Side-chain replacements in a nanobody against ribonuclease VapC

The target was the bacterial ribonuclease VapC: MKYLLDTVVVSEPARPAPDPRAIAWLAAQSPYDLAISALTVGEIQKGIALLPSGRRRTGLEAWLANDLPRQFTGRLLAVDEAVARAWGRLSAAEQRRGRPVPVIDGLLLGTAQVHDLALVTRNEAHFAGRGVPLVNPYSH

The starting binder was this nanobody, numbered sequentially along its chain: QVQLVESGGGLVQPRGSLRLSCAASGFTLGFPIKSWYRQAPGKEREMVSTIDIIDLSINYSDSVKGRFTISRDNAKNTVYLHMNSLKPEDTAVYYCNARGGDISPWGQGTQVTVSS

Structure prediction before any mutation:
């Protein structure tokens, strides 16, 4: 397990016109190297719940219920006590540096620290210098 | 890396039936469109059928409509091509692929031969 994917990256293949750099990066990885946070599941669920009723919404609900858990068996990471403690330490350190981090972003960084993961994100500048290795599959 | 492996080809009599399998491995999440193609000797590779596993849409080429059926086994992450009423002109190497080759290279395929 090497990489924590953010919502933008894990959702890229399902977009109408996916970025080929992100697609190629994802396709090259071992599935055992990829992880997601429970927060990412929540963000995906929110996005689906905002869709109008229809065939696409129904398909995405089934995909989230069945395909996503199967693909990330043992690598769908909870926001547990260890992650919360890591978040508290990171959040305080960033606040003392005058760079407060939004709670959700701080919890993702905490998750990456606890599990010794690189955060895979399009928004590299937002996370840079916060103590977590980054991969930006869109910048290649 | 994402790979799609074809199986289930063979020799069959005219009007016979065959079931091809497409097994996916690697990170396949978010690659919802699966496709069957075929290539006869001396001809270009042509689309046979597609399935989008999210919006549940299915397409067939005109040459196979009513005879071939594409389906998915959610439990095994496997896509099937059920071929019925086979004709000698269905003789080809059959390939499955995600997004028309954009995500993974073409595999070796599975040979289907319908005796004339």
């Amino acid at each position: 397990m090497k990489y924590l994917l953010d919502t933008v990256v894990v959702s890229e293949p399902a977009r109408p016109a996916p970025d080929p750099r992100a697609i190629a990066w994802l396709a090259a990885q071992s599935p055992y190297d990829l992880a997601i946070s429970a927060l990412t599941v929540g963000e995906i669920q929110k996005g689906i719940a905002l869709l109008p009723s229809g065939r696409r919404r129904t398909g995405l609900e089934a995909w989230l219920a069945n395909d996503l858990p199967r693909q990330f068996t043992g690598r769908l990471l909870a926001v547990d006590e260890a992650v919360a403690r890591a978040w508290g330490r990171l959040s305080a350190a960033e606040q003392r540096r005058g760079r407060p981090v939004p709670v959700i972003d701080g919890l993702l960084l905490g998750t990456a620290q606890v599990h010794d993961l690189a955060l895979v994100t399009r928004n590299e500048a937002h996370f840079a210098g916060r103590g977590v290795p980054l991969v930006n599959p869109y910048s290649h | 890396q994402v790979q799609l492996v074809e199986s289930g080809g063979g020799l069959v009599q005219p009007r016979g039936s065959l079931r091809l399998s497409c097994a996916a491995s690697g990170f396949t999440l978010g690659f919802p469109i699966k496709s069957w193609y075929r290539q006869a000797p001396g001809k270009e590779r042509e689309m046979v059928s597609t399935i989008d596993i999210i919006d549940l849409s299915i397409n067939y080429s005109d040459s196979v409509k009513g005879r071939f059926t594409i389906s998915r086994d959610n439990a095994k992450n496997t896509v099937y091509l059920h071929m019925n009423s086979l004709k000698p002109e269905d003789t080809a190497v059959y390939y499955c692929n995600a997004r028309g080759g954009d995500i993974s290279p073409w595999g070796q395929g599975t040979q289907v031969t319908v005796s004339s």

All structures and outcomes here were computed rather than measured, so every effect on binding is a prediction.

The first variant combined Phe27→Lys in CDR1 with Asp55→Asn in CDR2, and was predicted to bind worse than the starting sequence. Phe27 had rested against the target's Leu26, Leu34, Gln71 and Phe72, while Asp55 only grazed its Arg55 and Arg56. The variant could not be placed reliably. Lysine seemed a poor match for that largely hydrophobic patch, but the two replacements were not separated.

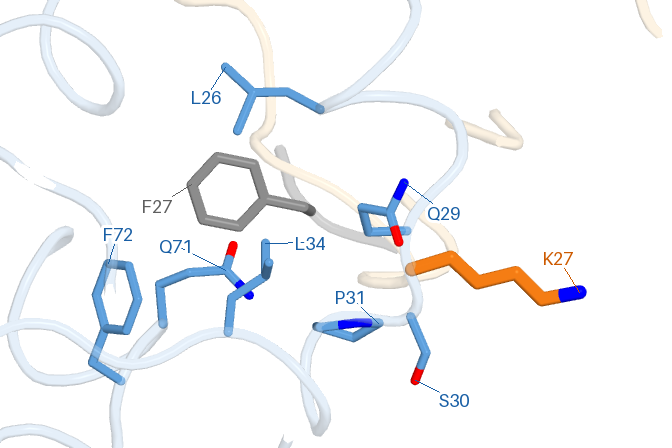
Phe27→Lys laid onto the earlier pose near target Leu26, Leu34 and Phe72, with the old side chain gray, the new one orange and target residues blue. Here and below, any dashes link polar atoms that lie close in one sampled model; the text goes by what most predictions agree on, which may be fewer bonds.

Leu29→Ile with Gly30→Leu boosted predicted binding, and this variant became the parent sequence. Ile29 kept the packing on target Asp67 and Gln71, gave up Leu68 and Phe72, and moved its backbone hydrogen bond from Gln71 to Trp63. Leu30 packed against target Pro13, which glycine had hardly reached. Added nonpolar contact may have outweighed the loss of the binder's Thr28 backbone bond to Gln71 and Arg72 salt bridge to Asp67.

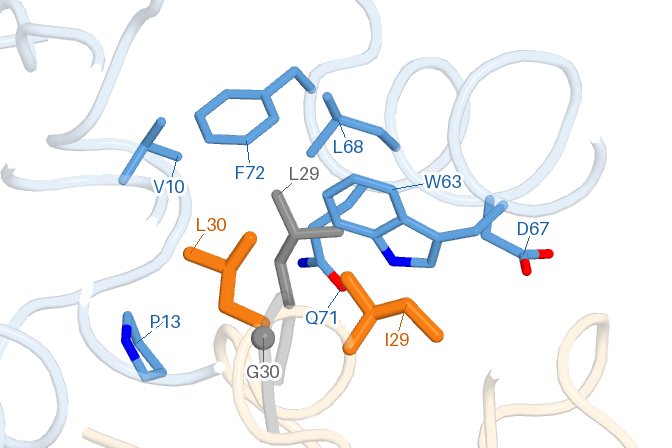
Leu29→Ile and Gly30→Leu near target Pro13, Trp63, Asp67 and Gln71.

With Ile29→Phe, Leu56→Phe and Arg99→Asn, computed affinity was lowered relative to the parent sequence. Ile29 had lain against target Asp67 and Gln71, Leu56 had made a backbone hydrogen bond to Arg55, and Arg99 had touched Pro18. No dependable complex emerged to show which change mattered.

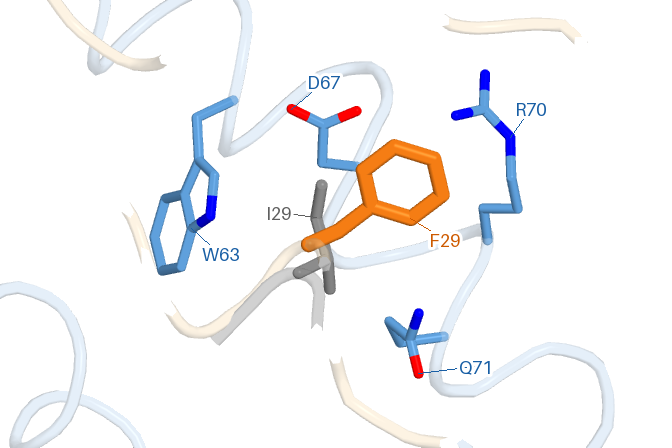
Ile29→Phe near target Trp63, Asp67, Arg70 and Gln71.

Incorporating Phe27→Leu raised predicted affinity, and the replacement was kept. Leucine preserved the contacts with target Pro31, Leu34, Gln71 and Phe72 and added Leu26, while the binder's Thr28 and Ile29 gained backbone hydrogen bonds to Gln71. A smaller hydrophobic side chain probably let the loop settle more closely against the helices.

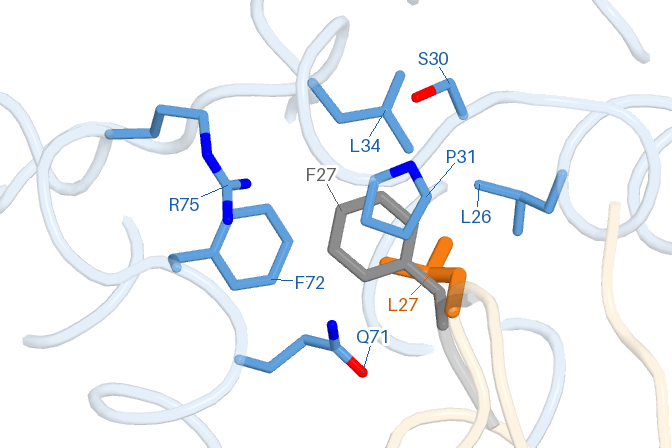
Phe27→Leu among target Leu26, Pro31, Leu34, Gln71 and Phe72.

The Pro32→Arg variant's modelled affinity sank below that of the parent sequence. Arginine kept proline's contact with target Ala14, reached Pro16 and hydrogen-bonded to the backbone of Pro13 and Ala14, though it approached the like-charged Arg56. Meanwhile the binder's Gln1, Val2 and Thr28 lost backbone bonds to target Gln29, Ala27 and Gln71. In this setting, the local gains apparently did not repay the disturbance elsewhere.

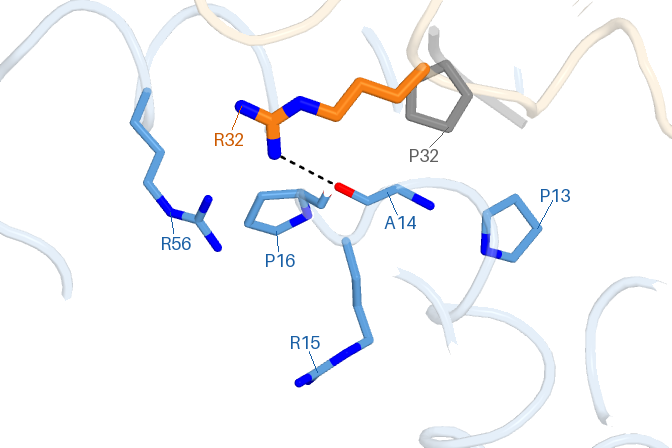
Pro32→Arg beside target Pro13, Ala14, Pro16 and Arg56.

Leu27→Phe, Leu30→Gly and Arg99→Gly together were predicted to be a strongly affinity-reducing change. The variant had no trustworthy pose. It reversed the favorable replacement at 27 and removed side chains that, in the parent sequence, met target Trp63 and Pro18. The glycines may also have loosened their loops.

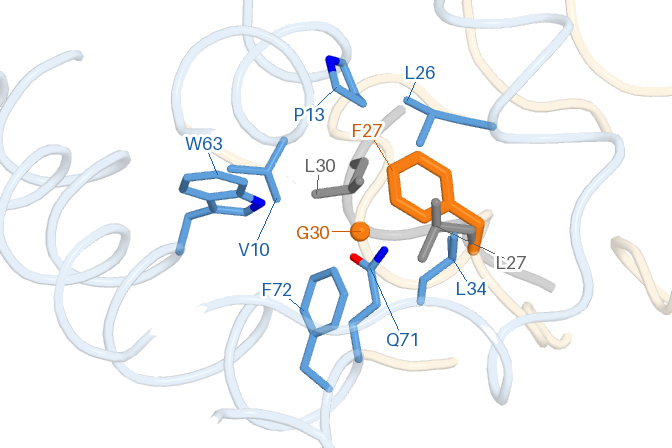
Leu27→Phe and Leu30→Gly near target Pro13, Leu26, Trp63 and Phe72.

Arg99→Phe, in CDR3, made the nanobody bind worse in the prediction. Arginine had leaned on target Pro18, whereas the ring lay on Ile23 and Ala27. The binder's Phe31 lost its own contact with Ala27, and Thr28 and Ile29 lost their backbone bonds to target Gln71, suggesting that the new packing came at CDR1's expense.

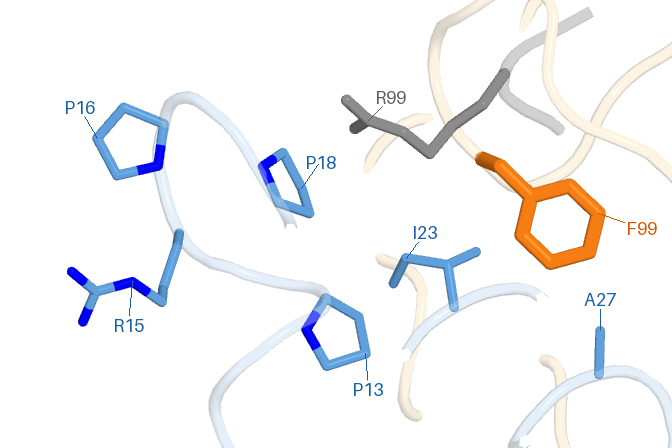
Arg99→Phe near target Pro18, Ile23 and Ala27.

In CDR2, Ile54→Leu sharply reduced predicted binding. Isoleucine had fitted against Gly59, Leu60 and Trp63 on a target helix. Leucine no longer reached Gly59, and the binder's Ile29 lost its backbone bond to target Gln71. Branching close to the backbone may suit the shallow surface that a glycine leaves on a helix, although these modest changes hardly explained so large a drop.

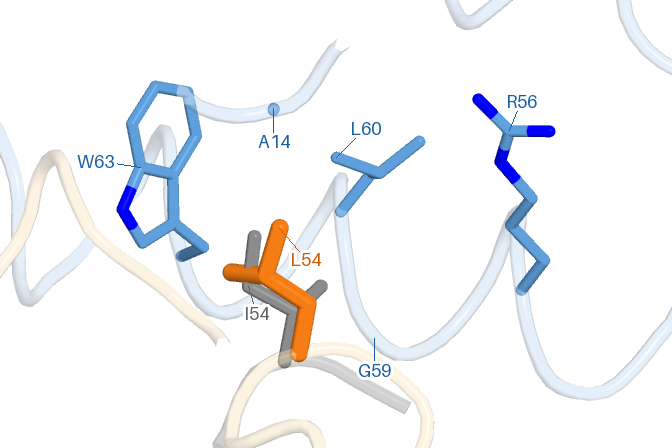
Ile54→Leu beside target Gly59, Leu60 and Trp63.

With Leu30→Tyr, expected affinity was lower than for the parent sequence. Where leucine had touched target Trp63, tyrosine also reached Val10, Pro13, Asp67, Leu68 and Gln71, and hydrogen-bonded to the Val10 backbone. Yet the binder's Gln1, Val2 and Thr28 lost their backbone bonds to the target. Accommodating the large ring perhaps pulled those residues out of position.

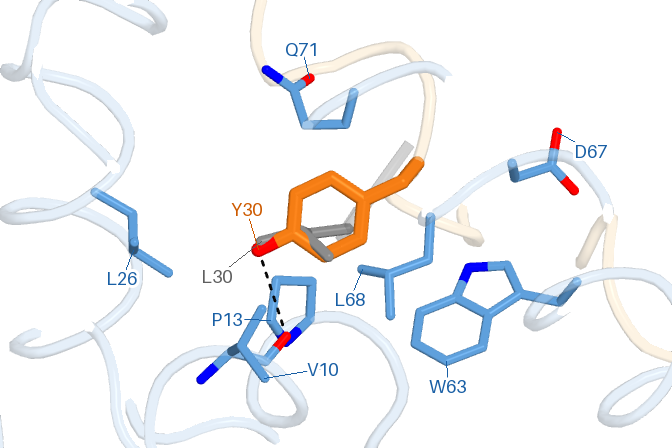
Leu30→Tyr among target Val10, Pro13, Trp63 and Leu68.

Incorporating Leu27→Phe and Ile29→Leu, both returns to starting residues, greatly reduced computed affinity. Phe27 touched target Ala27 but lacked leucine's contacts with Pro31, Leu34 and Phe72. Leu29 moved onto target Arg70 and lost the backbone bonds to Trp63 and Gln71, and the binder's Asn74 let go of Asp67. Together the replacements seemed to unseat CDR1.

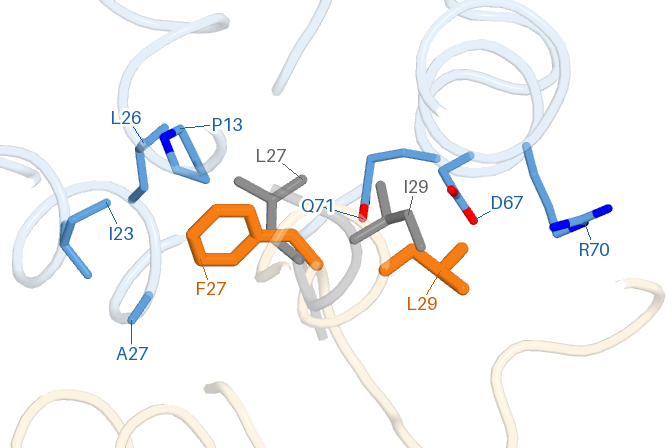
Leu27→Phe and Ile29→Leu near target Leu26, Ala27, Arg70 and Gln71.

For the variant carrying Thr28→Asn, Phe31→Leu and Asp55→Ser, predicted affinity fell far below that of the parent sequence. Thr28 had made a backbone bond to target Gln71, Phe31 had covered Pro13, Ile23, Leu26 and Ala27, and Asp55 had formed a salt bridge with Arg56. Removing the ring or the charge could have been costly, but without a credible pose the cause stayed open.

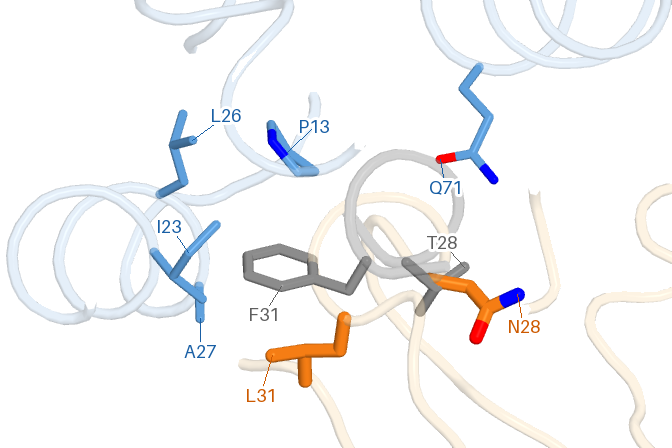
Phe31→Leu and Thr28→Asn near target Pro13, Ile23, Leu26, Ala27 and Gln71.

Leu30→Ile, Gly100→Ala and Ile103→Val together enhanced modelled affinity, giving a new parent sequence. Position 30 exchanged target Trp63 for Pro13 and Leu26, while the binder's Leu27 released Leu26 and Pro31. Val103 touched target Ala24 in place of Ile23 and Ala27, and position 100 had no lasting contact before or after. The aliphatic side chains may have shared this nonpolar surface better, but none could be credited alone.

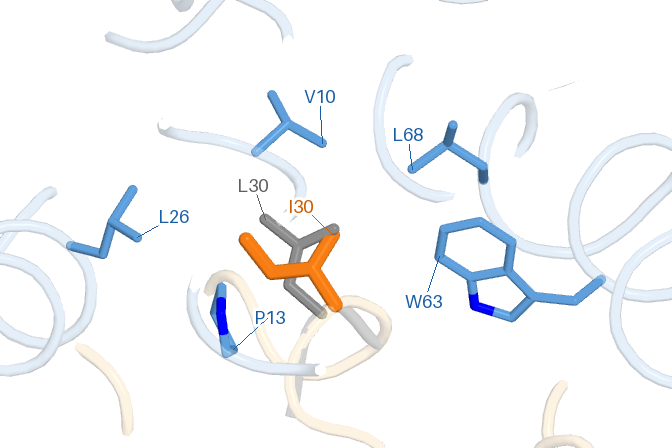
Leu30→Ile near target Pro13, Leu26 and Trp63.

Ile29→His, Pro32→Leu and Asp52→Ala gave a variant expected to bind worse. His29 reached target Phe72 but lost Asp67 and the backbone bond to Trp63. Leu32 touched target Pro13 and Ala14 as proline had, and Ala52 gave up a salt bridge with Arg56. The pose also shifted, breaking the binder's N-terminal backbone bonds. The lost polar contacts were a plausible, though unseparated, cause.

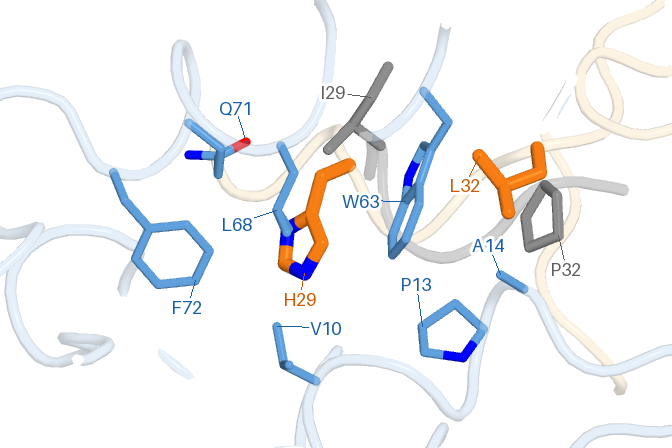
Ile29→His and Pro32→Leu near target Pro13, Ala14, Trp63, Gln71 and Phe72.

On its own, Leu56→Phe reduced predicted binding. Both side chains merely brushed target Arg55, so the contacts offered no explanation.

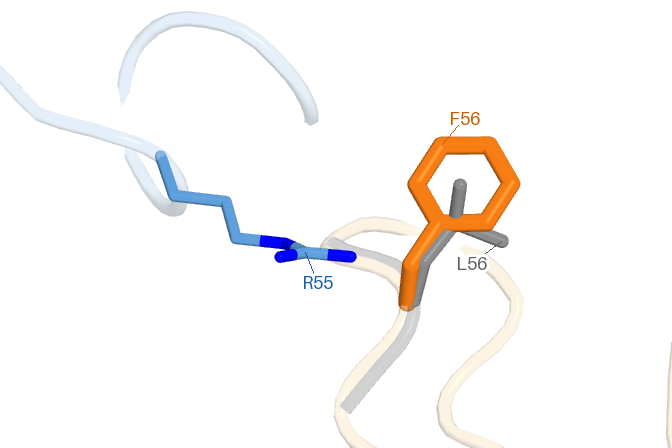
Leu56→Phe beside target Arg55.

With Ser104→Tyr in CDR3, computed affinity was lowered relative to the parent sequence. Neither residue engaged the target consistently, leaving the decline unexplained.

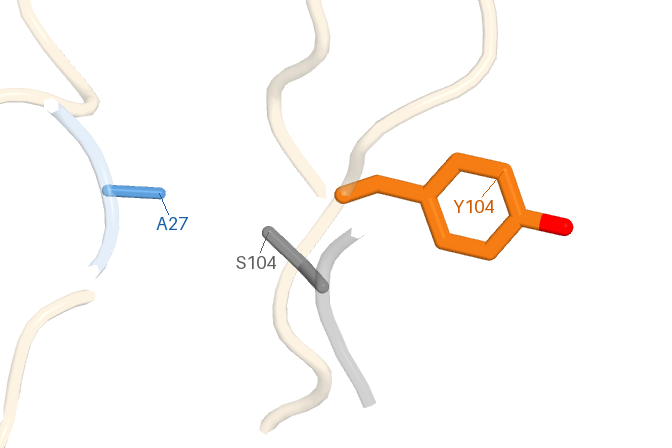
Ser104→Tyr with target Ala27.

Incorporating Pro32→Arg into the current parent sequence boosted predicted affinity, and it was carried forward. Proline's packing on target Pro13 and Ala14 gave way to a hydrogen bond to the Arg15 backbone. The pose shifted, bringing the binder's Leu27 onto target Ala27 and Pro31, and its Ile29 onto Trp63. As in the earlier arginine variant, target Arg56 was close and the binder's N-terminal bonds broke, but this time Thr28 kept its bond to Gln71. The two variants differed only at 30, 100 and 103, so those residues presumably let the loop accommodate arginine.

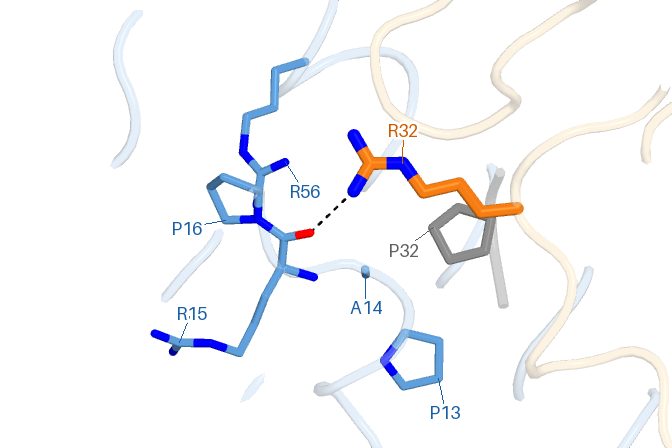
Pro32→Arg beside target Pro13, Ala14, Arg15 and Arg56.

The Asp55→Asn variant's predicted affinity stayed about level with the parent sequence, which was retained. Aspartate had only skimmed target Arg55 and Arg56 in this pose, whereas asparagine hydrogen-bonded to Arg56. The new bond may have roughly balanced the lost charge attraction.

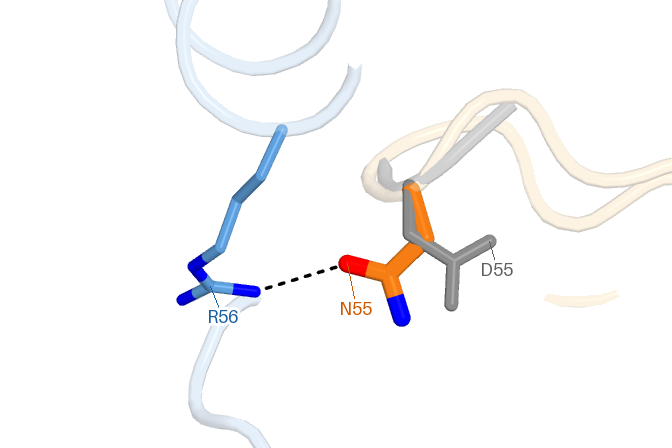
Asp55→Asn beside target Arg56.

The best design overall carried Phe27→Leu, Leu29→Ile, Gly30→Ile, Pro32→Arg, Gly100→Ala and Ile103→Val, and was predicted to bind far better than the starting nanobody. Its sequence was: QVQLVESGGGLVQPRGSLRLSCAASGLTIIFRIKSWYRQAPGKEREMVSTIDIIDLSINYSDSVKGRFTISRDNAKNTVYLHMNSLKPEDTAVYYCNARAGDVSPWGQGTQVTVSS

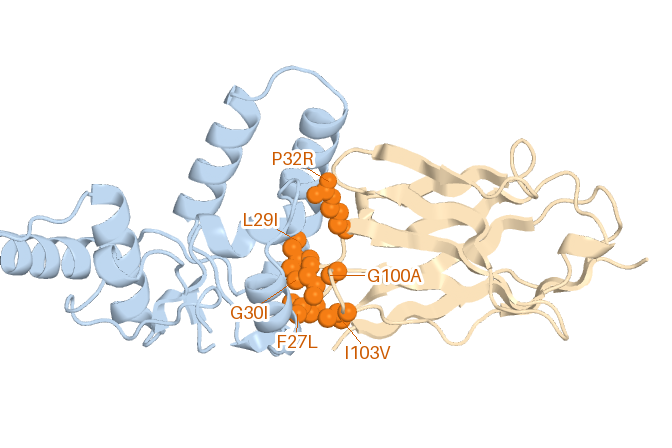
The whole final complex, with the target pale blue, the binder pale orange and side chains that differ from the start as orange spheres.

Against this target, the predictions favored an interface built on medium-sized aliphatic side chains in CDR1. Leu27 lay on target Ala27 and Pro31, Ile29 on Trp63, Asp67, Leu68 and Gln71, and Ile30 on Pro13, Leu26 and Ala27. Backbone hydrogen bonds tied binder positions 26, 28 and 29 to target Gln71. In CDR2, isoleucine was strongly preferred to leucine at 54, against target Leu60 and Trp63, and leucine to phenylalanine at 56. The binder's framework added a salt bridge from Arg72 to target Asp67. Position 55 accepted aspartate or asparagine, while arginine at 32 helped only in the variant carrying Ile30, Ala100 and Val103.

The predictions disfavored aromatic replacements at binder positions 27, 30, 56, 99 and 104, along with combinations that put lysine at 27, a ring at 29 or leucine at 31. Extra local contacts were a poor guide, and variants that gave up CDR1's backbone bonds to target Gln71 usually fared worse.